An acetyltransferase from Cyanophyceae (cyanobacteria) poses a mixed chemical problem. The chosen face, possibly part of a single domain of the protein, sets greasy side chains beside acidic and basic ones, and its strands also offer backbone groups for hydrogen bonding. A binder has to cover the grease, answer the charges and leave no polar group stranded. Enzymes of this kind move an acetyl group from acetyl-CoA to another molecule.

Every structure and every verdict here is computed; nothing has been measured in a laboratory.

Target sequence: MMTSEIIQLEKSQIDKASQILATAFNQDPFFQHVLPQEGKDKLLYGLWKNILRYCQPHHSTYTTPELKGIAVWIPPADYPINPLRFLLAGFYKLPFQIGLKRMRNFSVFRLLEKYHKQDMSVPHWYLLGLGVSPDYQGQGIGGSLIQPILKQADEQGLPCYLETDTHGAVRFYQRHGFEILRVGEEPVQFWTMKREPRISNNPGT

Starting binder, a nanobody: EVQLVESGGGVVQPGGSLRLSCVASRITFSDYSFAWYRQTPGNQRDWLATIQRSGSGLYADSVKGRFTVSRDNAKNTVYLQMNSLRPEDTALYYCRDLLYSYWGQGTLVTVSS

Predicted complex (target, then binder):
């Protein structure tokens, strides 16, 4: 069997997973635009560490046993993101790390949340991040990482939602049943996408 | 590259209807999602509706219930059916491919008595 085994990320693995995600997102258009070039790698590590801390109680972060990649989900019950918990996960440090001028670059999250709320009025799974180590890309690991939740969403009859910012990522998600909802332009071009649950035929009875 | 041509604009009275068309060429039409936008002078283009590859539509609140987006893959055409038109619907209407963001030239809709 060519598919990788997929397991839940353990709390003890957050530091290593944060480094994998920081490396995977190093060339991401959004982070290249909003973060200073000096110290970017350390800032990316810190940002992903804060995200993984925030998401740990949801038990919906997946990886391989070798930490080849990470998929970070927010379950239907945990959307919308709780601002206080988000801040306390470590994001209170961000203004001191990048300065108040660069904090304006994060205003795009208001637009993302606006689209998210307008377009997703029903319970849904939210894919917050998907990163595969550059050393292991092109091996189908990204597709394997999202399968546990895609399968669960199908069983629950629930859609999935995400935002992404590269053409390659859009085509990848399209292969996994996601469809484009909207395109935004600022600060970089981004797509919002939704996957409807797959209806299975029931051959019994 | 992708070429999009809108048509079907015109002058109509309030409460009237119009059907806009957007013909796409130089692409495999069935692989693309499209959207309709409109623009009034001095303003940014406002998103109105998306038509997905599956044929499912998504709508802005301002047009929900009055506008219907559809596609005919055999004719490489996206449609916007506009009903119950109001003076505030007067605008230049554009279609857009959502993957590579090519735009048409626009078609003018004027709603006045």
């Amino acid at each position: 069997m060519m598919t990788s085994e997929i397991i839940q990320l353990e709390k003890s693995q957050i530091d290593k997973a944060s480094q994998i995600l920081a490396t995977a997102f190093n060339q991401d258009p959004f982070f290249q635009h909003v973060l200073p070039q000096e110290g970017k790698d350390k800032l990316l590590y810190g940002l992903w560490k804060n995200i993984l801390r925030y998401c740990q109680p949801h038990h919906s972060t997946y990886t391989t046993p070798e930490l080849k990649g990470i998929a970070v989900w927010i379950p239907p019950a945990d959307y919308p993101i709780n601002p206080l918990r988000f801040l306390l996960a470590g994001f209170y440090k961000l203004p001191f790390q990048i300065g108040l001028k660069r904090m304006r670059n994060f205003s795009v999250f208001r637009l993302l949340e606006k689209y998210h709320k307008q377009d997703m009025s029903v319970p849904h799974w939210y894919l917050l991040g998907l990163g595969v180590s550059p050393d292991y890309q092109g091996q189908g690991i990204g597709g394997s990482l999202i399968q546990p939740i895609l399968k669960q969403a199908d069983e629950q009859g629930l859609p999935c939602y995400l935002e992404t910012d590269t053409h390659g990522a859009v085509r990848f998600y399209q292969r996994h049943g996601f469809e484009i909802l909207r395109v935004g332009e600022e600060p970089v071009q981004f797509w919002t996408m939704k996957r409807e649950p797959r209806i299975s035929n029931n051959p019994g009875t | 590259e992708v070429q999009l041509v809108e048509s079907g604009g015109g002058v109509v009275q309030p409460g009237g209807s119009l059907r806009l068309s957007c013909v796409a060429s130089r692409i495999t039409f069935s692989d693309y999602s499209f959207a309709w936008y409109r623009q009034t002078p001095g303003n940014q283009r406002d998103w109105l509706a998306t038509i997905q590859r599956s044929g499912s539509g998504l709508y802005a609140d301002s047009v929900k219930g009055r506008f219907t987006v559809s596609r005919d893959n055999a004719k490489n055409t996206v449609y916007l059916q506009m009903n119950s038109l109001r003076p505030e619907d007067t605008a230049l209407y554009y279609c857009r491919d959502l993957l590579y963001s090519y735009w048409g030239q626009g078609t003018l809709v004027t709603v006045s008595s």

Numbers simply count along each chain, so they are not standard antibody numbers. The binder uses two main loops. In CDR2, Gln52 and Arg53 meet the target's Glu179 and Ile180. In CDR3, Arg96 forms a salt bridge with target Glu185, Leu98 covers Ile180 and Val183, and Leu99 and Tyr100 sit near His167. This starting design is the first template, and each mutant is compared with the template of the moment.

Problem: Leu99, in CDR3, packs on target Val170 and makes a backbone hydrogen bond to His167. The mutation is Leu99 to Tyr. We need a binder predicted to be at least as good as the template. Does this mutant clear that bar?

Solution: No, it is predicted to fall short, and the template stays. Tyr99 keeps the backbone bond and touches more of the target: His167, Val170, Arg171 and Ile180, with a hydrogen bond to Arg171. But binder Tyr100 loses its own contacts with His167 and Arg171. The bulkier ring probably displaces its neighbour, so the gain is partly a trade.

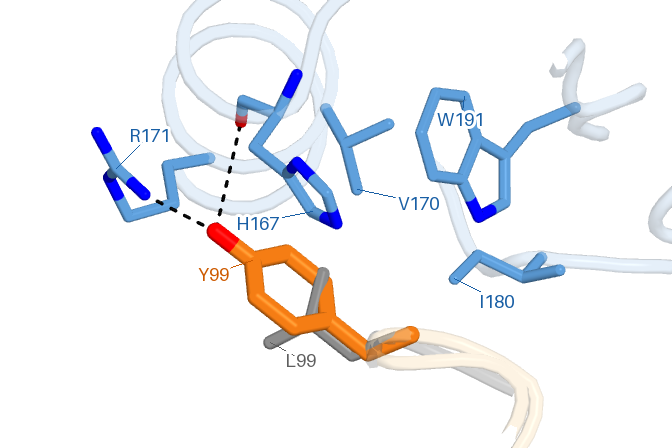
Close-up of Leu99 to Tyr, with the old side chain in gray, the new one in orange and target residues His167, Val170, Arg171, Ile180 and Trp191 in blue. Only one of the repeated predictions is pictured each time, with dashes for its possible hydrogen bonds; the text goes by what most predictions agree on, which may be fewer bonds.

Problem: Two neighbours in CDR2 change together, Gln52 to Tyr and Arg53 to Gln. Gln52 packs on target Glu179 and its side chain hydrogen-bonds to the backbone of Ile180. Arg53 packs on Gln174 and Glu179 and forms a salt bridge with Glu179. Should this mutant be considered a predicted downgrade from the template?

Solution: Yes, a large downgrade, and the template stays. The model finds no placement it trusts, so there are no new contacts to read. Losing the positive charge that faces Glu179 may contribute, but the two mutations cannot be separated here.

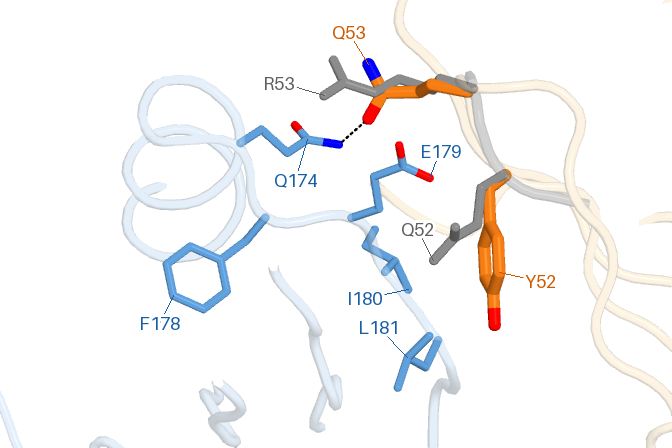
Close-up of Gln52 to Tyr and Arg53 to Gln, near target residues Gln174, Phe178, Glu179, Ile180 and Leu181.

Problem: Ser33 to Ile in CDR1 is paired with Leu98 to Thr in CDR3. Ser33 only grazes target Glu179. Leu98 packs on Ile180 and Val183 and makes a backbone hydrogen bond to Trp191. Would this mutant bind the target weaker than the template, or stronger?

Solution: Much weaker, according to the prediction, so the template is kept. Again no reliable pose emerges. Threonine is smaller and more polar than leucine, which may suit the greasy Ile180 and Val183 poorly, though Ile33 could share the blame.

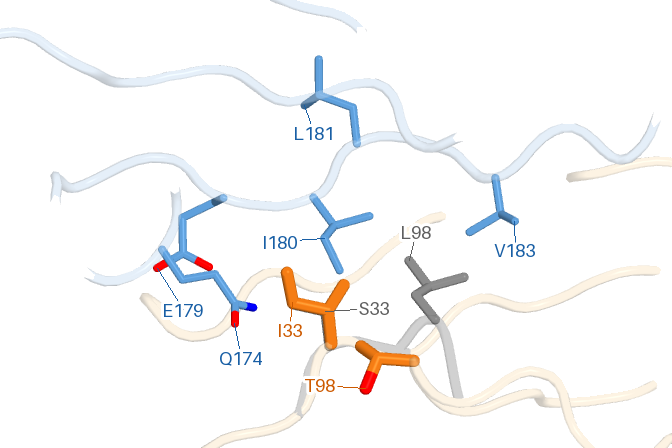
Close-up of Ser33 to Ile and Leu98 to Thr, laid onto the earlier design's pose, with target residues Gln174, Glu179, Ile180, Leu181 and Val183.

Problem: Leu99 is still leucine in the template, packing on target Val170 and bonding through its backbone to His167. Now the mutation is Leu99 to Pro. How does it alter the way the binder is predicted to recognise the target?

Solution: Recognition worsens severely in the model, and the template does not change. The binding pose is lost. Proline has no backbone N-H to donate and is rigid, so it may disturb the loop as well as remove leucine's greasy bulk.

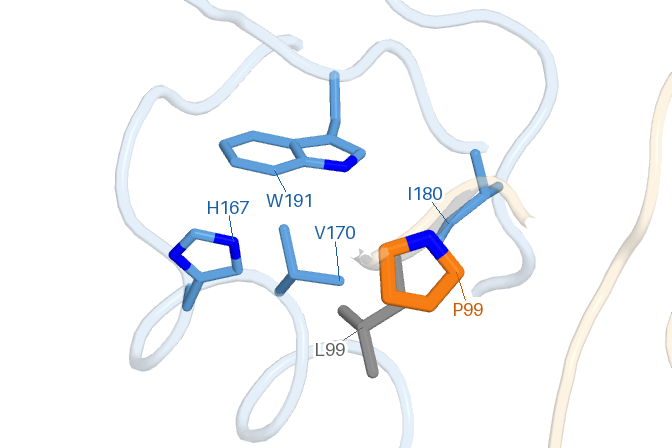
Close-up of Leu99 to Pro, laid onto the earlier design's pose, with target residues His167, Val170, Ile180 and Trp191.

Problem: Gln52, in CDR2, packs on target Glu179 and uses its side chain to hydrogen-bond to the backbone of Ile180. The mutation is Gln52 to Pro, on its own. Does predicted binding to the target drop?

Solution: No, it climbs, and this mutant becomes the template. Pro52 still packs on Glu179 but gives up the bond to Ile180. Around it, Thr50 now packs on Leu181, while Arg53 adds a side-chain bond to the backbone of Phe178 and a backbone bond to Glu179. A rigid residue may steady the loop so that its neighbours engage better.

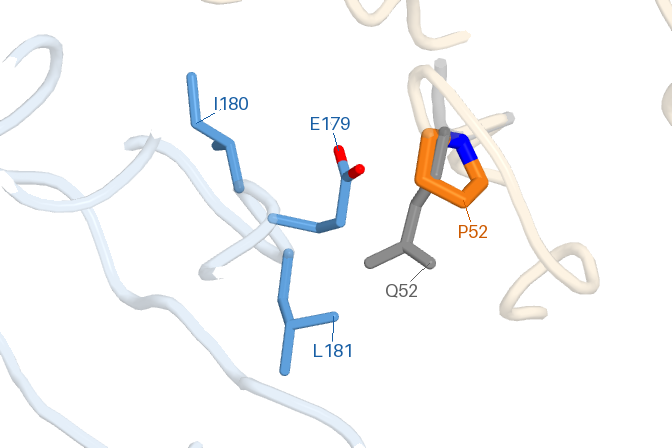
Close-up of Gln52 to Pro, with target residues Glu179, Ile180 and Leu181.

Problem: Leu98 packs on target Ile180 and Val183, and its backbone hydrogen-bonds to Trp191. The mutation Leu98 to Ile keeps the side chain greasy and the same size, changing only where it branches. Pick the right word for this mutant's predicted binding: stronger or weaker?

Solution: Weaker, by a wide margin, and the Pro52 template stands. No dependable pose is found. Since greasiness and size are conserved, the shape of the side chain is the likelier cause.

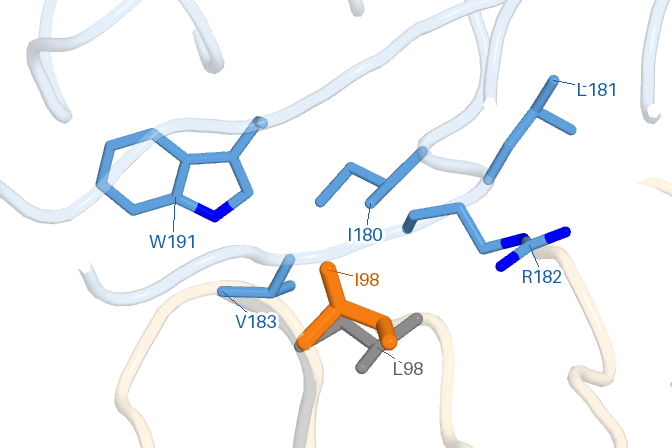
Close-up of Leu98 to Ile, laid onto the earlier design's pose, with target residues Ile180, Leu181, Arg182, Val183 and Trp191.

Problem: Arg53 to Asn is combined with Leu99 to Trp. In the template, Arg53 has its salt bridge with target Glu179, packs on Gln174 and Glu179, and hydrogen-bonds to the backbones of Gln174 and Phe178; its own backbone bonds to Glu179. Leu99 packs on Val170 and Arg171, with a backbone bond to His167. Is this mutant predicted to be at least as good as the template?

Solution: No, it falls far short, and the template remains. The model cannot settle the complex. Either the lost arginine charge or the large tryptophan ring could be responsible, and this mutant alone cannot say which.

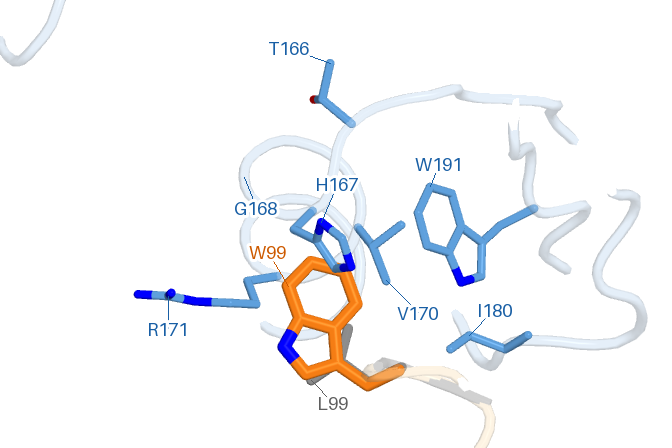
Close-up of Leu99 to Trp, laid onto the earlier design's pose, with target residues Thr166, His167, Gly168, Val170, Arg171, Ile180 and Trp191.

Problem: Tyr100, in CDR3, packs its ring on target His167. The mutation is Tyr100 to Glu, which swaps an aromatic ring for a negative charge. Is the mutant a predicted downgrade from the template?

Solution: No, an upgrade, and it becomes the new template. Glu100 makes only slight contact with His167, while neighbouring Leu99 gains packing on Ile180 and loses it on Arg171. These contacts do not clearly explain the gain. A negative charge near basic Arg171 may help at a distance.

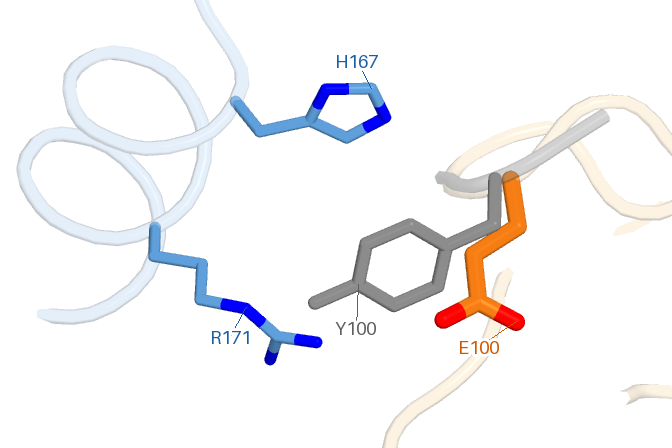
Close-up of Tyr100 to Glu, with target residues His167 and Arg171.

Problem: Arg53 to Asn returns, this time with Ser101 to Gly. Arg53 still holds its salt bridge with target Glu179, along with its packing and hydrogen bonds around Gln174, Phe178 and Glu179. Ser101, in CDR3, hydrogen-bonds to Gln189. Would the mutant bind weaker than the template, or stronger?

Solution: Stronger, the model suggests, so both mutations enter the template. Asn53 keeps only the backbone bond to Glu179, and Gly101 has no lasting contact. CDR1 moves in instead: the Asp31 backbone bonds to Gln174, and the Ser33 side chain bonds to the backbone of Ile180 and packs there. Smaller side chains may allow this closer fit, but the credit cannot be divided between the two mutations.

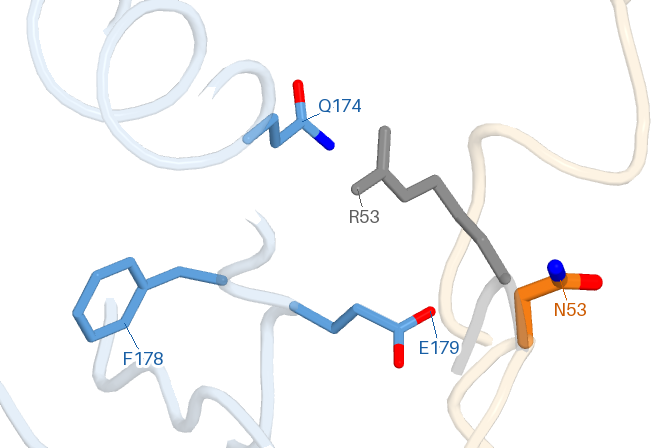
Close-up of Arg53 to Asn, with target residues Gln174, Phe178 and Glu179.

Problem: In this template, Leu99 packs on target Arg171 and Ile180. The mutation is Leu99 to Phe, a greasy residue with a flat ring. How does it alter the predicted recognition of the target?

Solution: Recognition worsens greatly, and the template is unchanged. Yet Phe99 gains contacts, packing on His167, Val170, Arg171 and Ile180, with backbone bonds to His167 and Trp191. Meanwhile Leu98 lets go of Val183 and Asp31 loses Gln174. The ring may simply be too bulky, its extra contacts bought at its neighbours' expense.

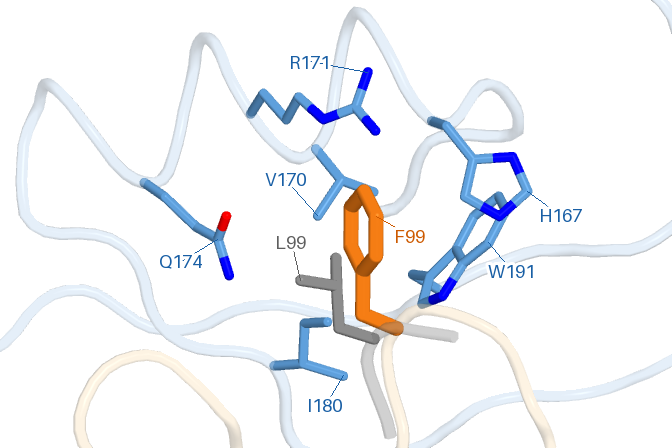
Close-up of Leu99 to Phe, with target residues His167, Val170, Arg171, Gln174, Ile180 and Trp191.

Problem: Ser33 to Ile is joined by Glu100 to Ala. Ser33 now hydrogen-bonds to the backbone of target Ile180 and packs on it, while Glu100 has no steady contact. Does predicted binding drop?

Solution: Yes, it drops sharply, and the template stays. No trustworthy pose remains. Isoleucine cannot make serine's side-chain hydrogen bond, a plausible cost, but removing the charge at 100 may matter too.

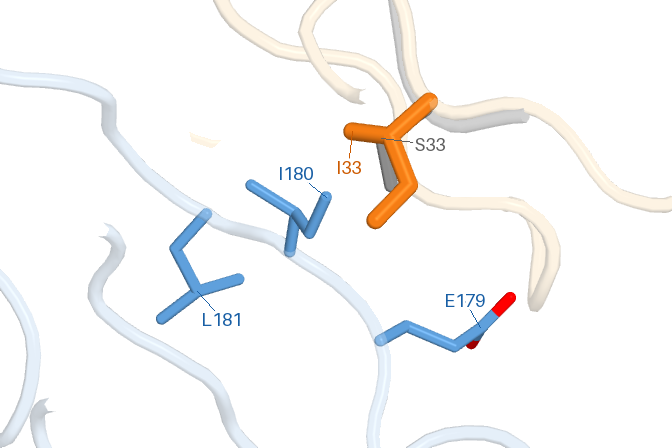
Close-up of Ser33 to Ile, laid onto the earlier design's pose, with target residues Glu179, Ile180 and Leu181.

Problem: Asp31, in CDR1, reaches target Gln174 through a backbone hydrogen bond. The mutation is Asp31 to Ser. Is the mutant's predicted binding stronger or weaker?

Solution: Neither; the two are about equal, and the template is retained. Ser31 loses the bond and only brushes Gln174. That contact seems to contribute little, and the aspartate's charge does not appear to be needed.

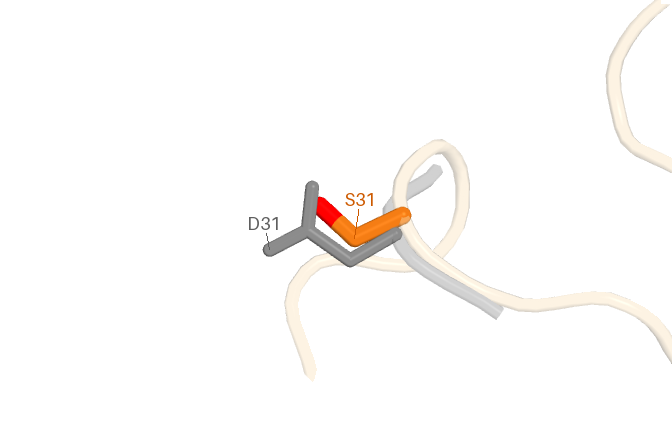
Close-up of Asp31 to Ser, where no target residue lies close enough to be drawn.

Problem: Leu98 still packs on target Ile180 and Val183 and bonds through its backbone to Trp191. The mutation is Leu98 to Val, greasy but smaller. Does the mutant match the template or better it, as predicted?

Solution: No, it falls far short, and the template holds. Surprisingly, Val98 shows all the same contacts, and Leu99 even adds packing on Val170. The contact list does not explain the loss; the shorter side chain may fill the space less well.

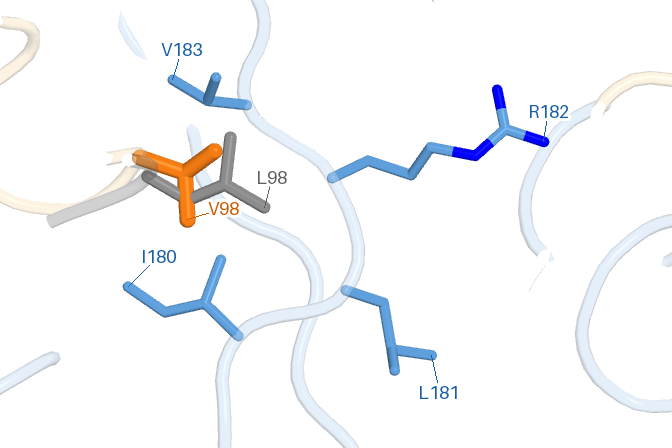
Close-up of Leu98 to Val, with target residues Ile180, Leu181, Arg182 and Val183.

Problem: Leu99 packs on target Arg171 and Ile180. The mutation is Leu99 to Gln, similar in length but polar. Should we count this mutant as a predicted downgrade?

Solution: Yes, a large one, so the template stays. Gln99 hydrogen-bonds to Gln174 but drops the packing on Arg171 and Ile180. One new polar bond probably does not repay the loss of greasy contact.

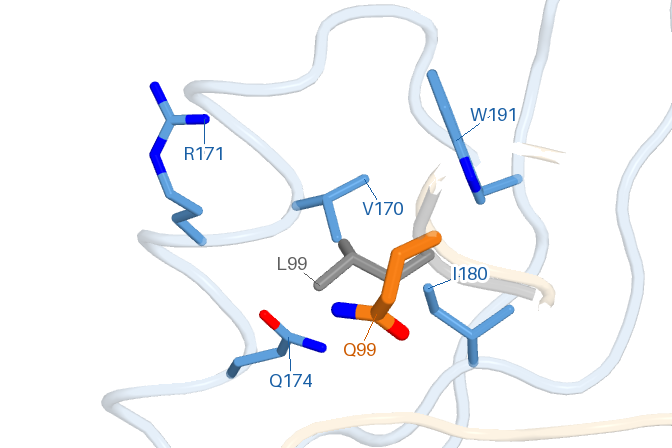
Close-up of Leu99 to Gln, with target residues Val170, Arg171, Gln174, Ile180 and Trp191.

Problem: Leu99 to Trp now appears alone, replacing the same leucine packed on target Arg171 and Ile180. Is binding predicted to be weaker than the template's, or stronger?

Solution: Far weaker, most likely, and the template survives. The pose is lost once more. With position 53 untouched this time, tryptophan alone is enough to do the damage, probably because it is too large.

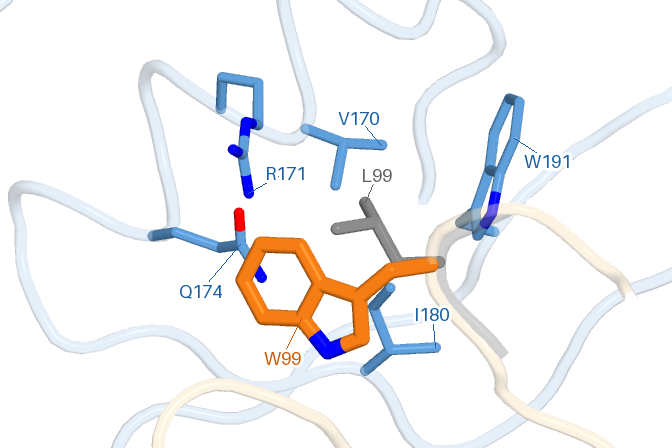
Close-up of Leu99 to Trp, laid onto the earlier design's pose, with target residues Val170, Arg171, Gln174, Ile180 and Trp191.

Problem: Asn53 to Tyr is paired with Arg96 to Gln. Asn53 makes a backbone hydrogen bond to target Glu179, and Arg96 forms the salt bridge with Glu185. What happens to predicted recognition?

Solution: It worsens badly, leaving the template in place. Tyr53 keeps the backbone bond and adds packing on Gln174 and Glu179, but Gln96 only skims Val183. Neutral glutamine cannot form a salt bridge with Glu185, a likely cost, though the new tyrosine cannot be cleared.

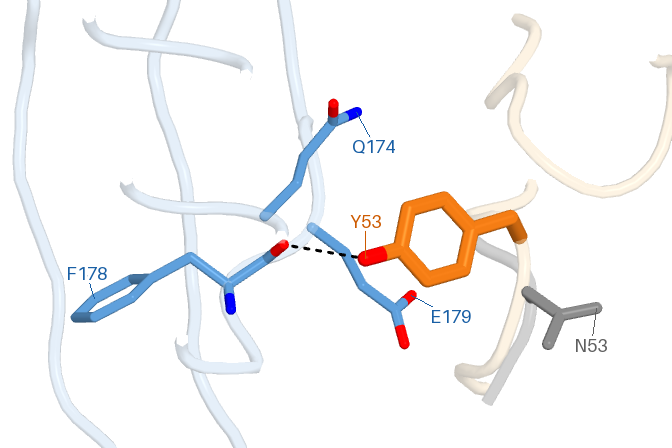
Close-up of Asn53 to Tyr, with target residues Gln174, Phe178 and Glu179.

Problem: Leu98 to Ile gets a second test, now with Glu100, Asn53 and Gly101 in the template. Leu98 packs on target Ile180 and Val183, with its backbone bond to Trp191. Does predicted binding drop?

Solution: Yes, it drops plainly, though less drastically than before, and the template stays. A pose is found this time, and Ile98 repeats every contact of the leucine. The contacts cannot account for the deficit. Isoleucine, valine and threonine all branch right beside the backbone, which may strain the loop here.

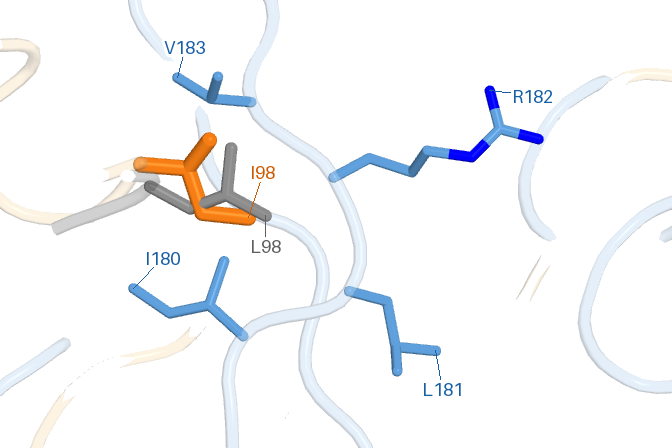
Close-up of Leu98 to Ile in the later template, with target residues Ile180, Leu181, Arg182 and Val183.

Problem: Arg96, in CDR3, forms a salt bridge with target Glu185. The mutation is Arg96 to His, on its own. Stronger or weaker, by prediction?

Solution: Weaker, by a large margin, and the template stands. His96 loses the salt bridge and barely reaches Val183. Histidine is shorter than arginine and often uncharged, so it probably answers Glu185 poorly.

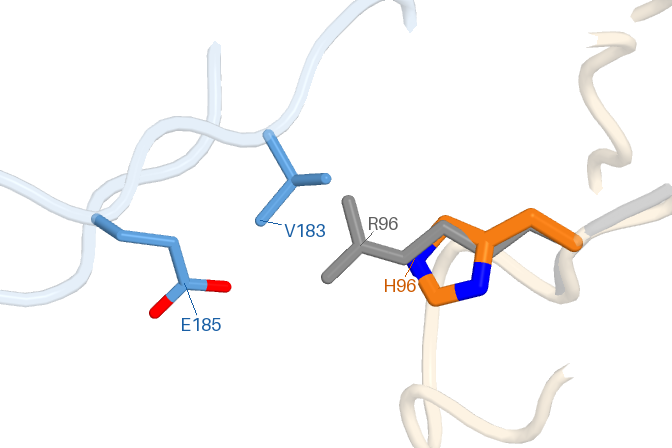
Close-up of Arg96 to His, with target residues Val183 and Glu185.

The best design overall is therefore the template carrying Pro52, Asn53, Glu100 and Gly101. It is predicted to be far better than the starting binder, with a confidently modelled interface.

Final binder: EVQLVESGGGVVQPGGSLRLSCVASRITFSDYSFAWYRQTPGNQRDWLATIPNSGSGLYADSVKGRFTVSRDNAKNTVYLQMNSLRPEDTALYYCRDLLEGYWGQGTLVTVSS

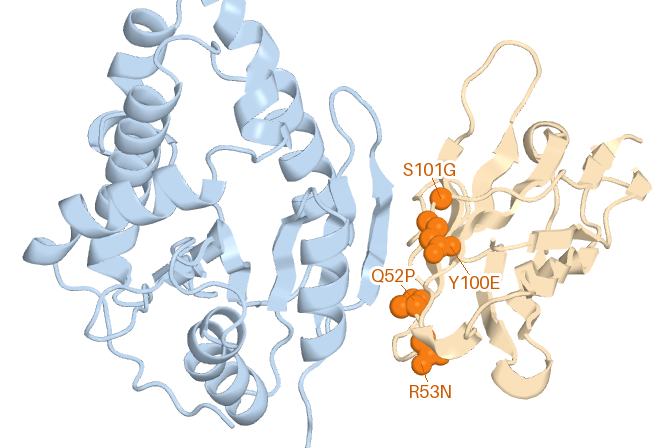
The whole final complex, with the target in pale blue, the binder in pale orange and the side chains that differ from the start shown as orange spheres.

What does this target want from a binder? The predictions favor leucine at 98, against Ile180 and Val183; greasy stand-ins fall short even when they copy its contacts. They also favor leucine at 99, a compact greasy residue. Aromatic rings, proline and glutamine all do worse there, even when they touch more of the target. Arginine at 96 should stay to pair with Glu185.

In CDR2, proline at 52 is favored. Asparagine at 53 works alongside glycine at 101, but their separate shares are unknown, and the arginine salt bridge to Glu179 proves dispensable in that pairing. Glutamate at 100 beats tyrosine, for reasons the contacts leave open. Serine at 33 looks worth keeping for its bond to Ile180, although isoleucine was only tried there alongside other mutations. Position 31 tolerates change. Above all, avoid judging a mutation by the number of contacts it adds: here, bulk that crowds its neighbours tends to cost more than it earns.